# Interface mutations in a nanobody designed against a DUF1579 protein

Target, a DUF1579 domain-containing protein from Actinomycetes: MTTTSRPENHGRPGSADIPDGIPTTRPASLDRLDALTGTWEMEATFAAGYFGPGSPSVTGRDGRTTFEWLDGGFFLTQRFVNEHPAAPSGIAVIGPATDRAGLAVPGAFTQHYYDSRGVARVYQMTLDGGVWKVWREAPGFWQRYTGVISGDGDTITGAWEASADGQEWKHDFGLTYARAS

Starting nanobody (VHH): QVQLQESGGGLVQAGGSLKLSCTASGLIFGDVAMGWFRQIARKKREFVASISPGGVLTNYLDSVKGRFIISRDDAKNTLYLQMNSLKPEDTAVYYCAARNGWLGLVTEKNADYWGQGTQVTVSS

Folding the sequences together gives this model.
């Protein structure tokens, strides 16, 4: 039974049972995302051959990302930029993942991602015990990232992986975040 | 099931042109890098051209630069290879390939999906 002390009158059948659609409390698990807030310099590491036959390994350090709370504290926004024209710039919005009934699942998040290539994706996300996981199960191209946040909170060391169907995973590229001063 | 299907091959005289197409199904086309490879008789399959997701990066085999143009139409799930100024040494079976990955370009070693090939024959 939800709060029976609602100020409404009880004139509509079933109105007392309908969720009001606006959360009454902020899910406590959102506090975990505070570890991401701020501005980070991104370092991407690509193996030899990644950019074509005979290409050398590459470490790129010209990307930056900023995470900040949207007013109200229910959604963490991300804005990322890269100076290299082949690397995407874009935005994302991170918020609570919901079950089939529309209720927040503690400790689970979704990321709605959009970039300069015209890509729009929805990723699943957790951040637990200093381990940041981001993944998506799309037909023919499954993706996952695992990043470990350092003890001082100033570095996230991780890598993206790819799979055709979730059975076997291959390295895609390394991605490390360091707090900007 | 991911499927890549080439078309547009055939017989053409030297100096002529052909346009190859590769249609893709079973994947989100804009997600993947795409490329063309060819197998000349009695040789290993070689890279011809590649294009990144979103089309920002392209790369070409040196011997085809300026003659071949790779492009993609993500709304039609189709990869193209416009082949101009064809030479007899361009005679080969041409293959479409796709690779999973955020950025990058497809190589023979990293390709996740392959088409069945289409024959291009350039008469001298």
């Amino acid at each position: 039974m939800t709060t029976t002390s609602r100020p409404e009158n009880h004139g509509r059948p079933g109105s007392a049972d309908i969720p009001d659609g606006i959360p009454t409390t902020r899910p406590a698990s959102l506090d975990r995302l505070d570890a991401l807030t701020g501005t980070w310099e991104m370092e991407a590491t690509f193996a030899a051959g990644y950019f074509g036959p005979g290409s050398p390994s590459v470490t790129g350090r010209d990307g930056r990302t900023t995470f900040e709370w949207l007013d109200g504290g229910f959604f963490l926004t991300q804005r990322f930029v890269n100076e290299h024209p082949a690397a995407p710039s874009g935005i994302a919005v991170i918020g609570p993942a919901t079950d089939r009934a529309g209720l927040a699942v503690p400790g689970a998040f979704t990321q709605h991602y959009y970039d300069s290539r015209g890509v729009a994706r929805v990723y699943q996300m957790t951040l637990d015990g200093g381990v940041w996981k981001v993944w998506r199960e799309a037909p023919g191209f499954w993706q996952r990232y695992t990043g470990v946040i350092s003890g001082d909170g100033d570095t996230i060391t991780g890598a993206w992986e790819a799979s055709a169907d979730g059975q076997e995973w291959k390295h895609d590229f390394g991605l490390t975040y360091a707090r900007a001063s | 099931q991911v499927q890549l299907q080439e078309s547009g091959g055939g017989l053409v005289q030297a100096g002529g042109s052909l346009k190859l197409s590769c249609t893709a199904s079973g994947l989100i086309f804009g997600d993947v890098a795409m490329g063309w490879f060819r197998q000349i008789a009695r040789k290993k399959r070689e890279f011809v051209a590649s294009i990144s997701p979103g089309g920002v990066l392209t790369n070409y085999l040196d011997s085809v630069k300026g003659r071949f143009i790779i492009s993609r139409d993500d709304a039609k799930n189709t990869l193209y290879l416009q082949m101009n100024s064809l030479k007899p040494e361009d005679t080969a079976v041409y293959y479409c390939a796709a690779r999973n990955g955020w950025l990058g370009l497809v190589t023979e070693k990293n390709a996740d999906y392959w088409g069945q090939g289409t024959q291009v024959t350039v008469s001298s």

The target site combined an aromatic surface (F46, F141, W160, F173), a loop running from G49 to P53, and charged residues including R117, R121, R136, K170 and D172. The nanobody engaged it mainly through CDR3, with CDR1 and CDR2 alongside. Residues are numbered sequentially along each chain, not by an antibody scheme.

All structures and binding outcomes here were computed, and none was measured. Mutations were made in the nanobody, and each variant was built on and compared with the current lead, initially the starting sequence.

## W102Q

W102 in CDR3 lay against target Y113, Y123, W160 and F173, and its backbone hydrogen-bonded to R117 and D172. Glutamine was predicted to boost binding, and the variant became the current lead. Q102 kept the backbone bonds and the packing on W160 and F173. A slimmer, polar side chain may have suited this partly charged pocket better than an indole.

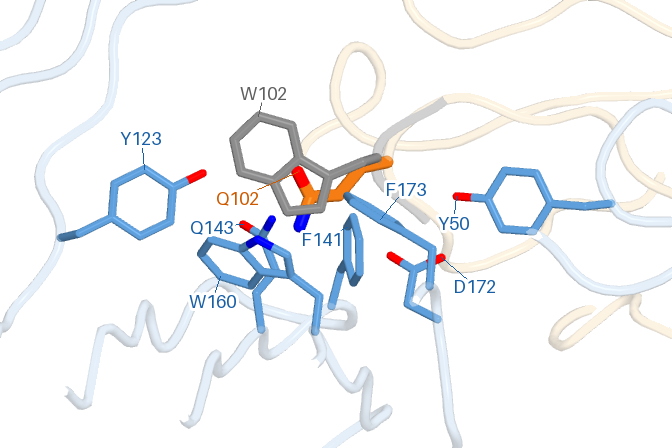
W102Q (old side chain gray, new orange) among target residues (blue) Y50, Y123, F141, Q143, W160, D172 and F173. These views use one predicted model apiece and draw its polar contacts as dashes; the text counts only contacts that most of the models share.

## G54Y

G54 in CDR2 had no stable contact with the target. The tyrosine variant ranked higher in the prediction and was carried forward. Y54 packed on target R117 and V119, while nanobody V32, V56 and Q102 gained contacts with target F141, R117 and Q143, respectively. The ring probably covered surface that glycine had left empty.

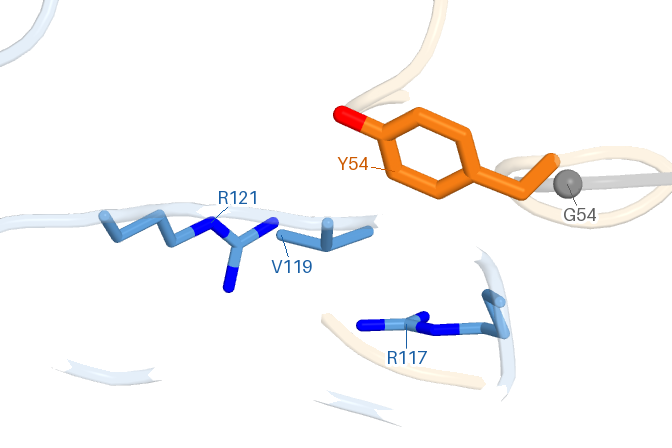
G54Y with target R117, V119 and R121.

## L103I

L103 in CDR3 touched target F46 and F173 and made a backbone hydrogen bond to Y50. Isoleucine underperformed in silico and was discarded. It packed on F46 and Y50 but lost F173 and the backbone bond, suggesting that branching next to the backbone fitted poorly here.

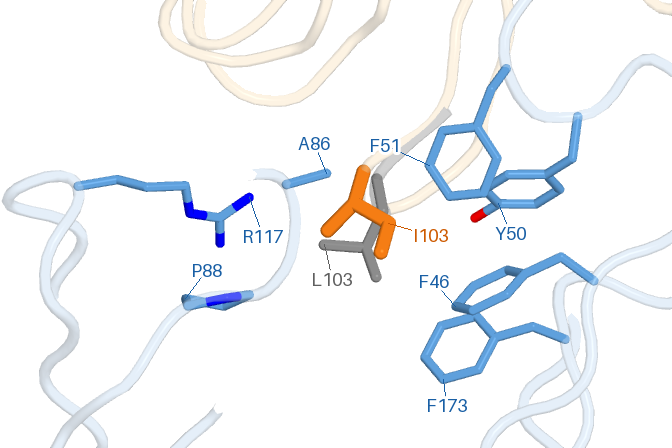
L103I with target F46, Y50, F51, A86, P88, R117 and F173.

## R99T

R99 in CDR3 packed on target Y50, hydrogen-bonded to its backbone and formed a salt bridge with D172, but sat near the like-charged K170. Threonine left predicted binding about level, so R99 stayed. T99 and the backbone of nanobody N100 hydrogen-bonded to K170, and nanobody Q102 to target Q143. These bonds and the relief of repulsion may have offset the losses.

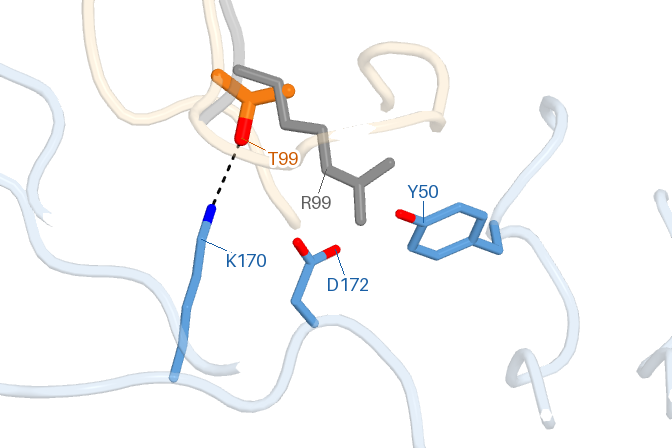
R99T with target Y50, K170 and D172.

## N100L/G101T

In CDR3, N100 hydrogen-bonded to the backbone of target G140 and rested on F141, while G101 only grazed Y50, F141 and D172. The pair came out ahead in the prediction and joined the current lead. L100 packed on F141 and A164, T101 hydrogen-bonded to Y50 and D172, and nanobody R99 no longer lay close to target K170. Both new side chains plausibly matched their surroundings, but neither mutation was tested alone.

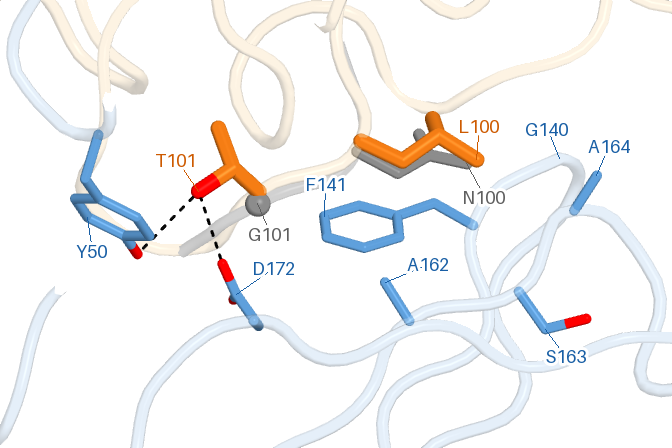
N100L/G101T with target Y50, G140, F141, A162, S163, A164 and D172.

## R99Y/L105W

R99 packed on and hydrogen-bonded to target Y50, while L105, also in CDR3, paired backbone to backbone with Y50 and touched F51. The combination was predicted to diminish binding sharply and was dropped. Y99 found no lasting partner, and W105 kept the backbone bond but shifted onto target G52 and P53. Either the lost arginine contacts or the added bulk could have been responsible.

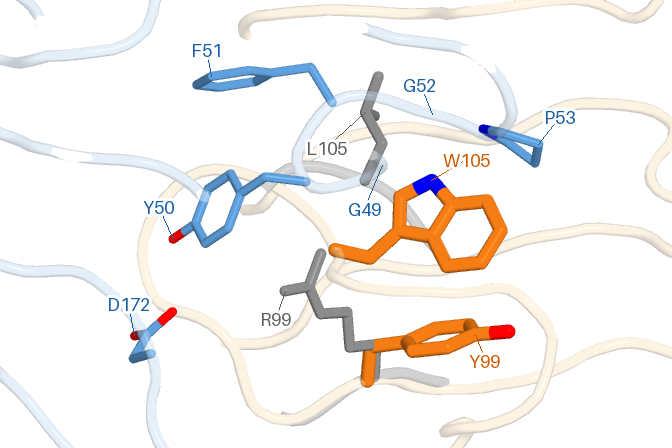
R99Y/L105W with target G49, Y50, F51, G52, P53 and D172.

## P53D

Nanobody P53, in CDR2, only brushed target R117. With aspartate the design ranked lower in the prediction, and proline was retained. D53 formed a salt bridge with R117, so the contacts did not explain the result. Proline may have helped hold the shape of CDR2.

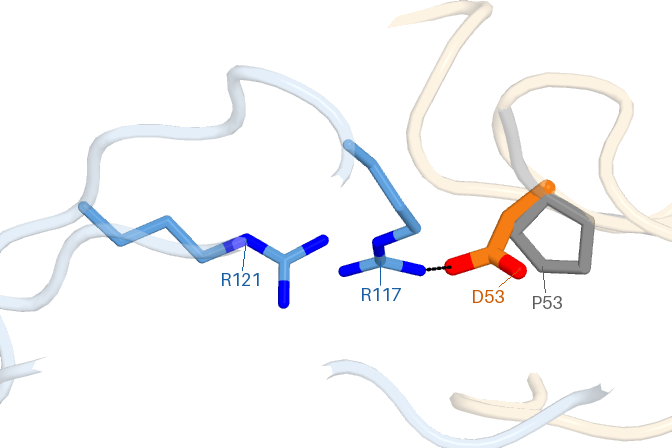
P53D with target R117 and R121.

## G104S

G104 in CDR3 made slight contact with target Y50 and F51. Serine came out far behind in the prediction and was not kept. S104 packed on Y50 and hydrogen-bonded to its backbone, but nanobody L103 and L105 lost their backbone bonds to Y50, and L103 its packing there. Even a small side chain apparently disturbed the fit between the loops.

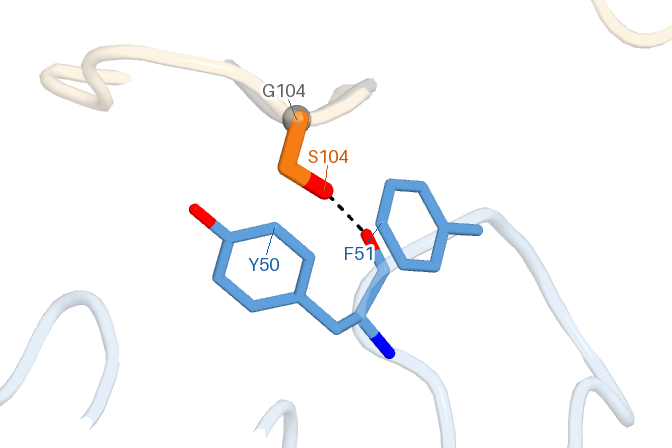
G104S with target Y50 and F51.

## Y54E/Q102Y

Y54 rested on target R117 and V119, while Q102 packed on Q143, W160 and F173 and bonded through its backbone to D172. This variant underperformed the current lead in silico and was set aside. E54 kept the same partners. Y102 traded Q143 and W160 for target P88, Y113 and a backbone bond to R117, and nanobody L103 moved from target F173 to P88. Losing the ring at 54 or restoring one at 102 could each have contributed.

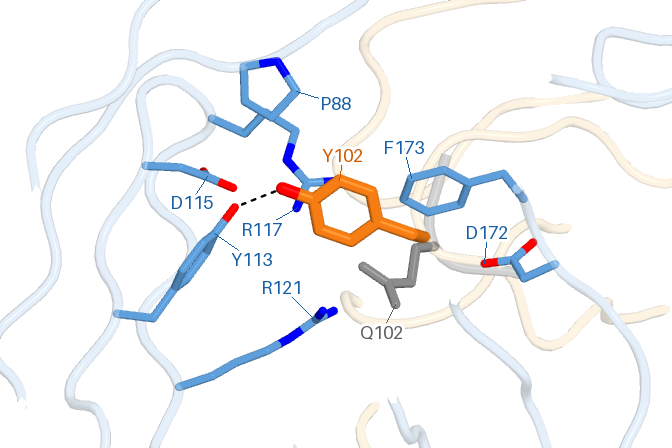
Q102Y with target P88, Y113, D115, R117, R121, D172 and F173.

## D112S

D112 in CDR3 formed a salt bridge with target K170. Predicted binding was essentially unchanged with serine, and D112 remained. S112 had no persistent contact, suggesting that the bridge contributed little, as is common for ion pairs exposed to water.

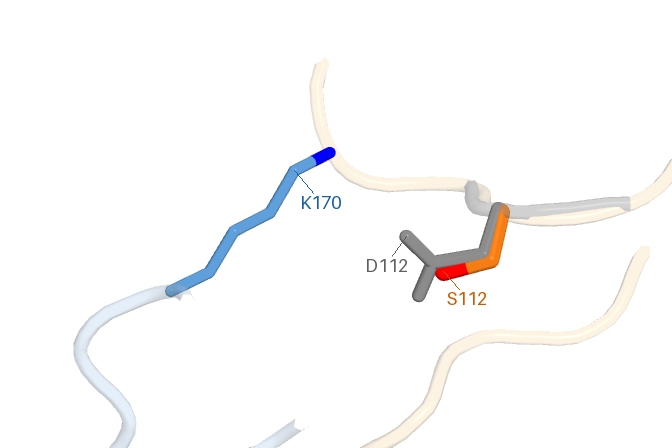
D112S with target K170.

## L103M/D112N

L103 packed on target F46, Y50 and F173, and D112 paired with K170. The variant ranked about level in the prediction and was not adopted. M103 kept F46, F173 and the backbone bond to Y50 and reached A87, while N112 scarcely met K170. Flexible methionine seemed able to stand in for leucine.

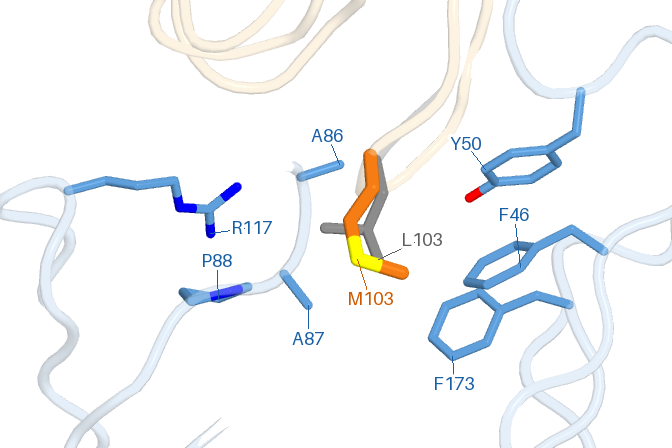
L103M with target F46, Y50, A86, A87, P88, R117 and F173.

## I28V

I28 in CDR1 leaned on target P139. Shortening it to valine made little difference in silico, so I28 stayed. V28 only skimmed A138 and P139, which implied that this packing was of minor importance.

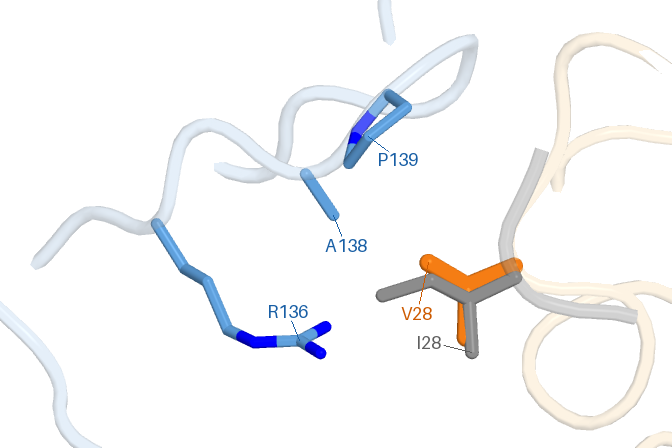
I28V with target R136, A138 and P139.

## D31G/G104D

D31 in CDR1 formed salt bridges with target R121 and R136 and touched F141, while G104 lay lightly against Y50 and F51. The variant ranked far lower in the prediction and was rejected. No reliable binding arrangement emerged, so new contacts could not be assigned. Given G104S, the aspartate at 104 may have been enough, leaving the cost of D31G unknown.

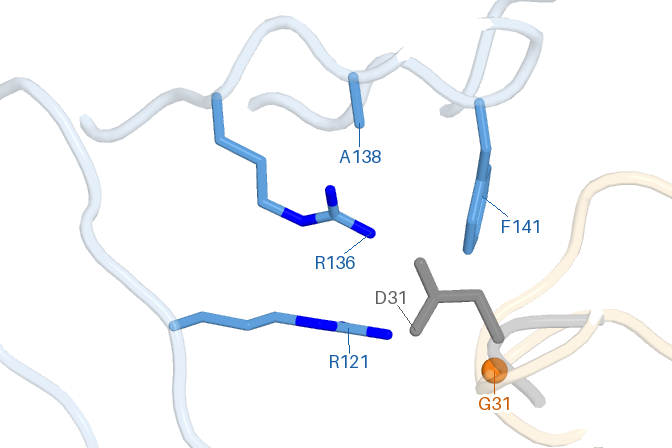
D31G with target R121, R136, A138 and F141.

## L105G

L105 packed on target F51 and shared a backbone hydrogen bond with Y50. Glycine came out roughly even in the prediction, and the current lead stood. G105 preserved the bond, and nanobody N59 gained one to the backbone of target F51. The main chain probably mattered more here than the side chain.

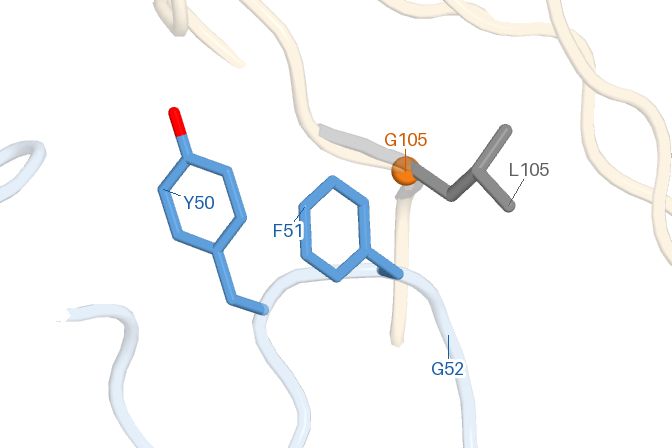
L105G with target Y50, F51 and G52.

## Y54E/L105W

Y54 covered target R117 and V119, and L105 engaged Y50 and F51. The pair underperformed by a wide margin in silico and was dropped. E54 kept V119 and formed a salt bridge with R121, and W105 retained leucine's contacts. Despite some gains elsewhere, nanobody F47, V56 and L57 lost their packing on target P53, R117 and F51, respectively. The interface seemed to have shifted, although neither mutation could be singled out.

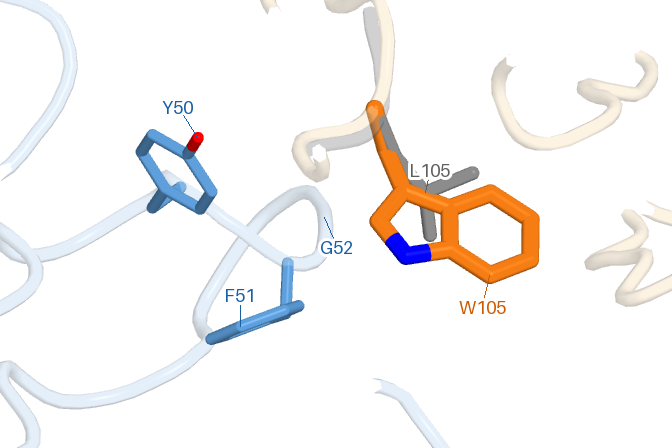
L105W with target Y50, F51 and G52.

## Y54M/D112Q

Y54 lay on target R117 and V119, and D112 bridged to K170. These mutations were predicted to diminish binding and were not retained. M54 kept both partners, Q112 hardly reached K170, and nanobody L103 gained target P88. Because other changes at 112 had been tolerated, loss of the ring at 54 was the likelier cause.

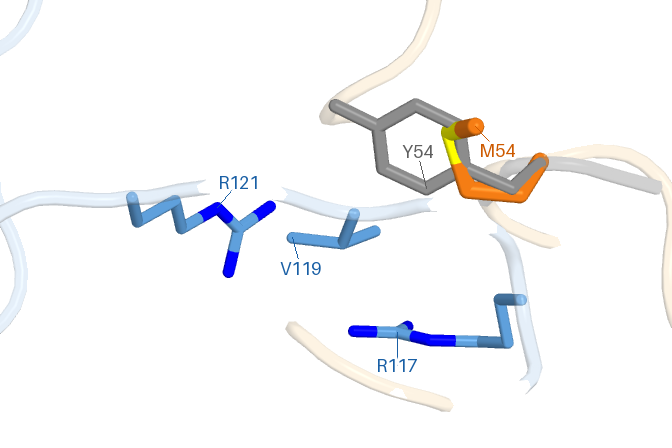
Y54M with target R117, V119 and R121.

## G104W

G104 sat close to target Y50 and F51 with little contact. Tryptophan fell far behind in the prediction, and glycine was kept. W104 packed on Y50, F51, H84 and A86, but nanobody L103 lost its backbone bond to Y50, and nanobody F47 and L57 lost target P53 and F51. The indole probably wedged the surfaces apart.

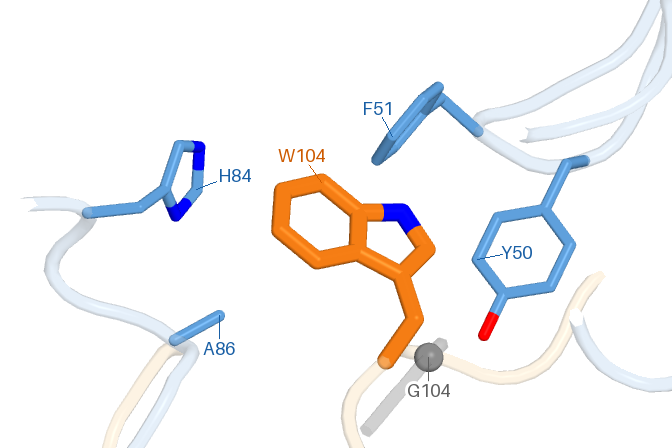
G104W with target Y50, F51, H84 and A86.

## Final design and preferences of the site

The best design carried G54Y/N100L/G101T/W102Q. It ranked far higher than the starting nanobody in the prediction, with a confidently modelled interface.

Final sequence: QVQLQESGGGLVQAGGSLKLSCTASGLIFGDVAMGWFRQIARKKREFVASISPYGVLTNYLDSVKGRFIISRDDAKNTLYLQMNSLKPEDTAVYYCAARLTQLGLVTEKNADYWGQGTQVTVSS

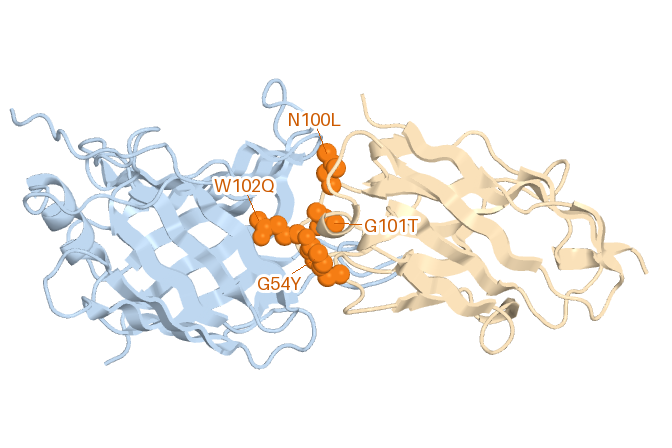
The final complex, with the target pale blue, the nanobody pale orange and side chains that differ from the start as orange spheres.

The predictions favored a CDR3 fitted closely against target Y50, with backbone bonds from nanobody positions 103 and 105 and glycine between them. Position 103 suited leucine, or apparently methionine, against target F46 and F173. Position 102 preferred glutamine to tryptophan beside target W160 and F173. Hydrophobic L100 on target F141 and A164 was favored together with the hydroxyl of T101 at target Y50 and D172. In CDR2, the predictions favored proline at 53 and tyrosine at 54, the latter over target R117 and V119.

Nanobody D31 paired with target R121 and R136, but its contribution was never isolated. Positions 28, 99, 105 and 112 accepted smaller residues with little predicted change. The predictions argued against any tested side chain at 104, isoleucine at 103 and aspartate at 53. Tryptophan at 105 and glutamate at 54 were also suspect, although both appeared only in combinations. Added contacts or salt bridges did not ensure better predicted binding, especially when the backbone bonds to target Y50 were lost.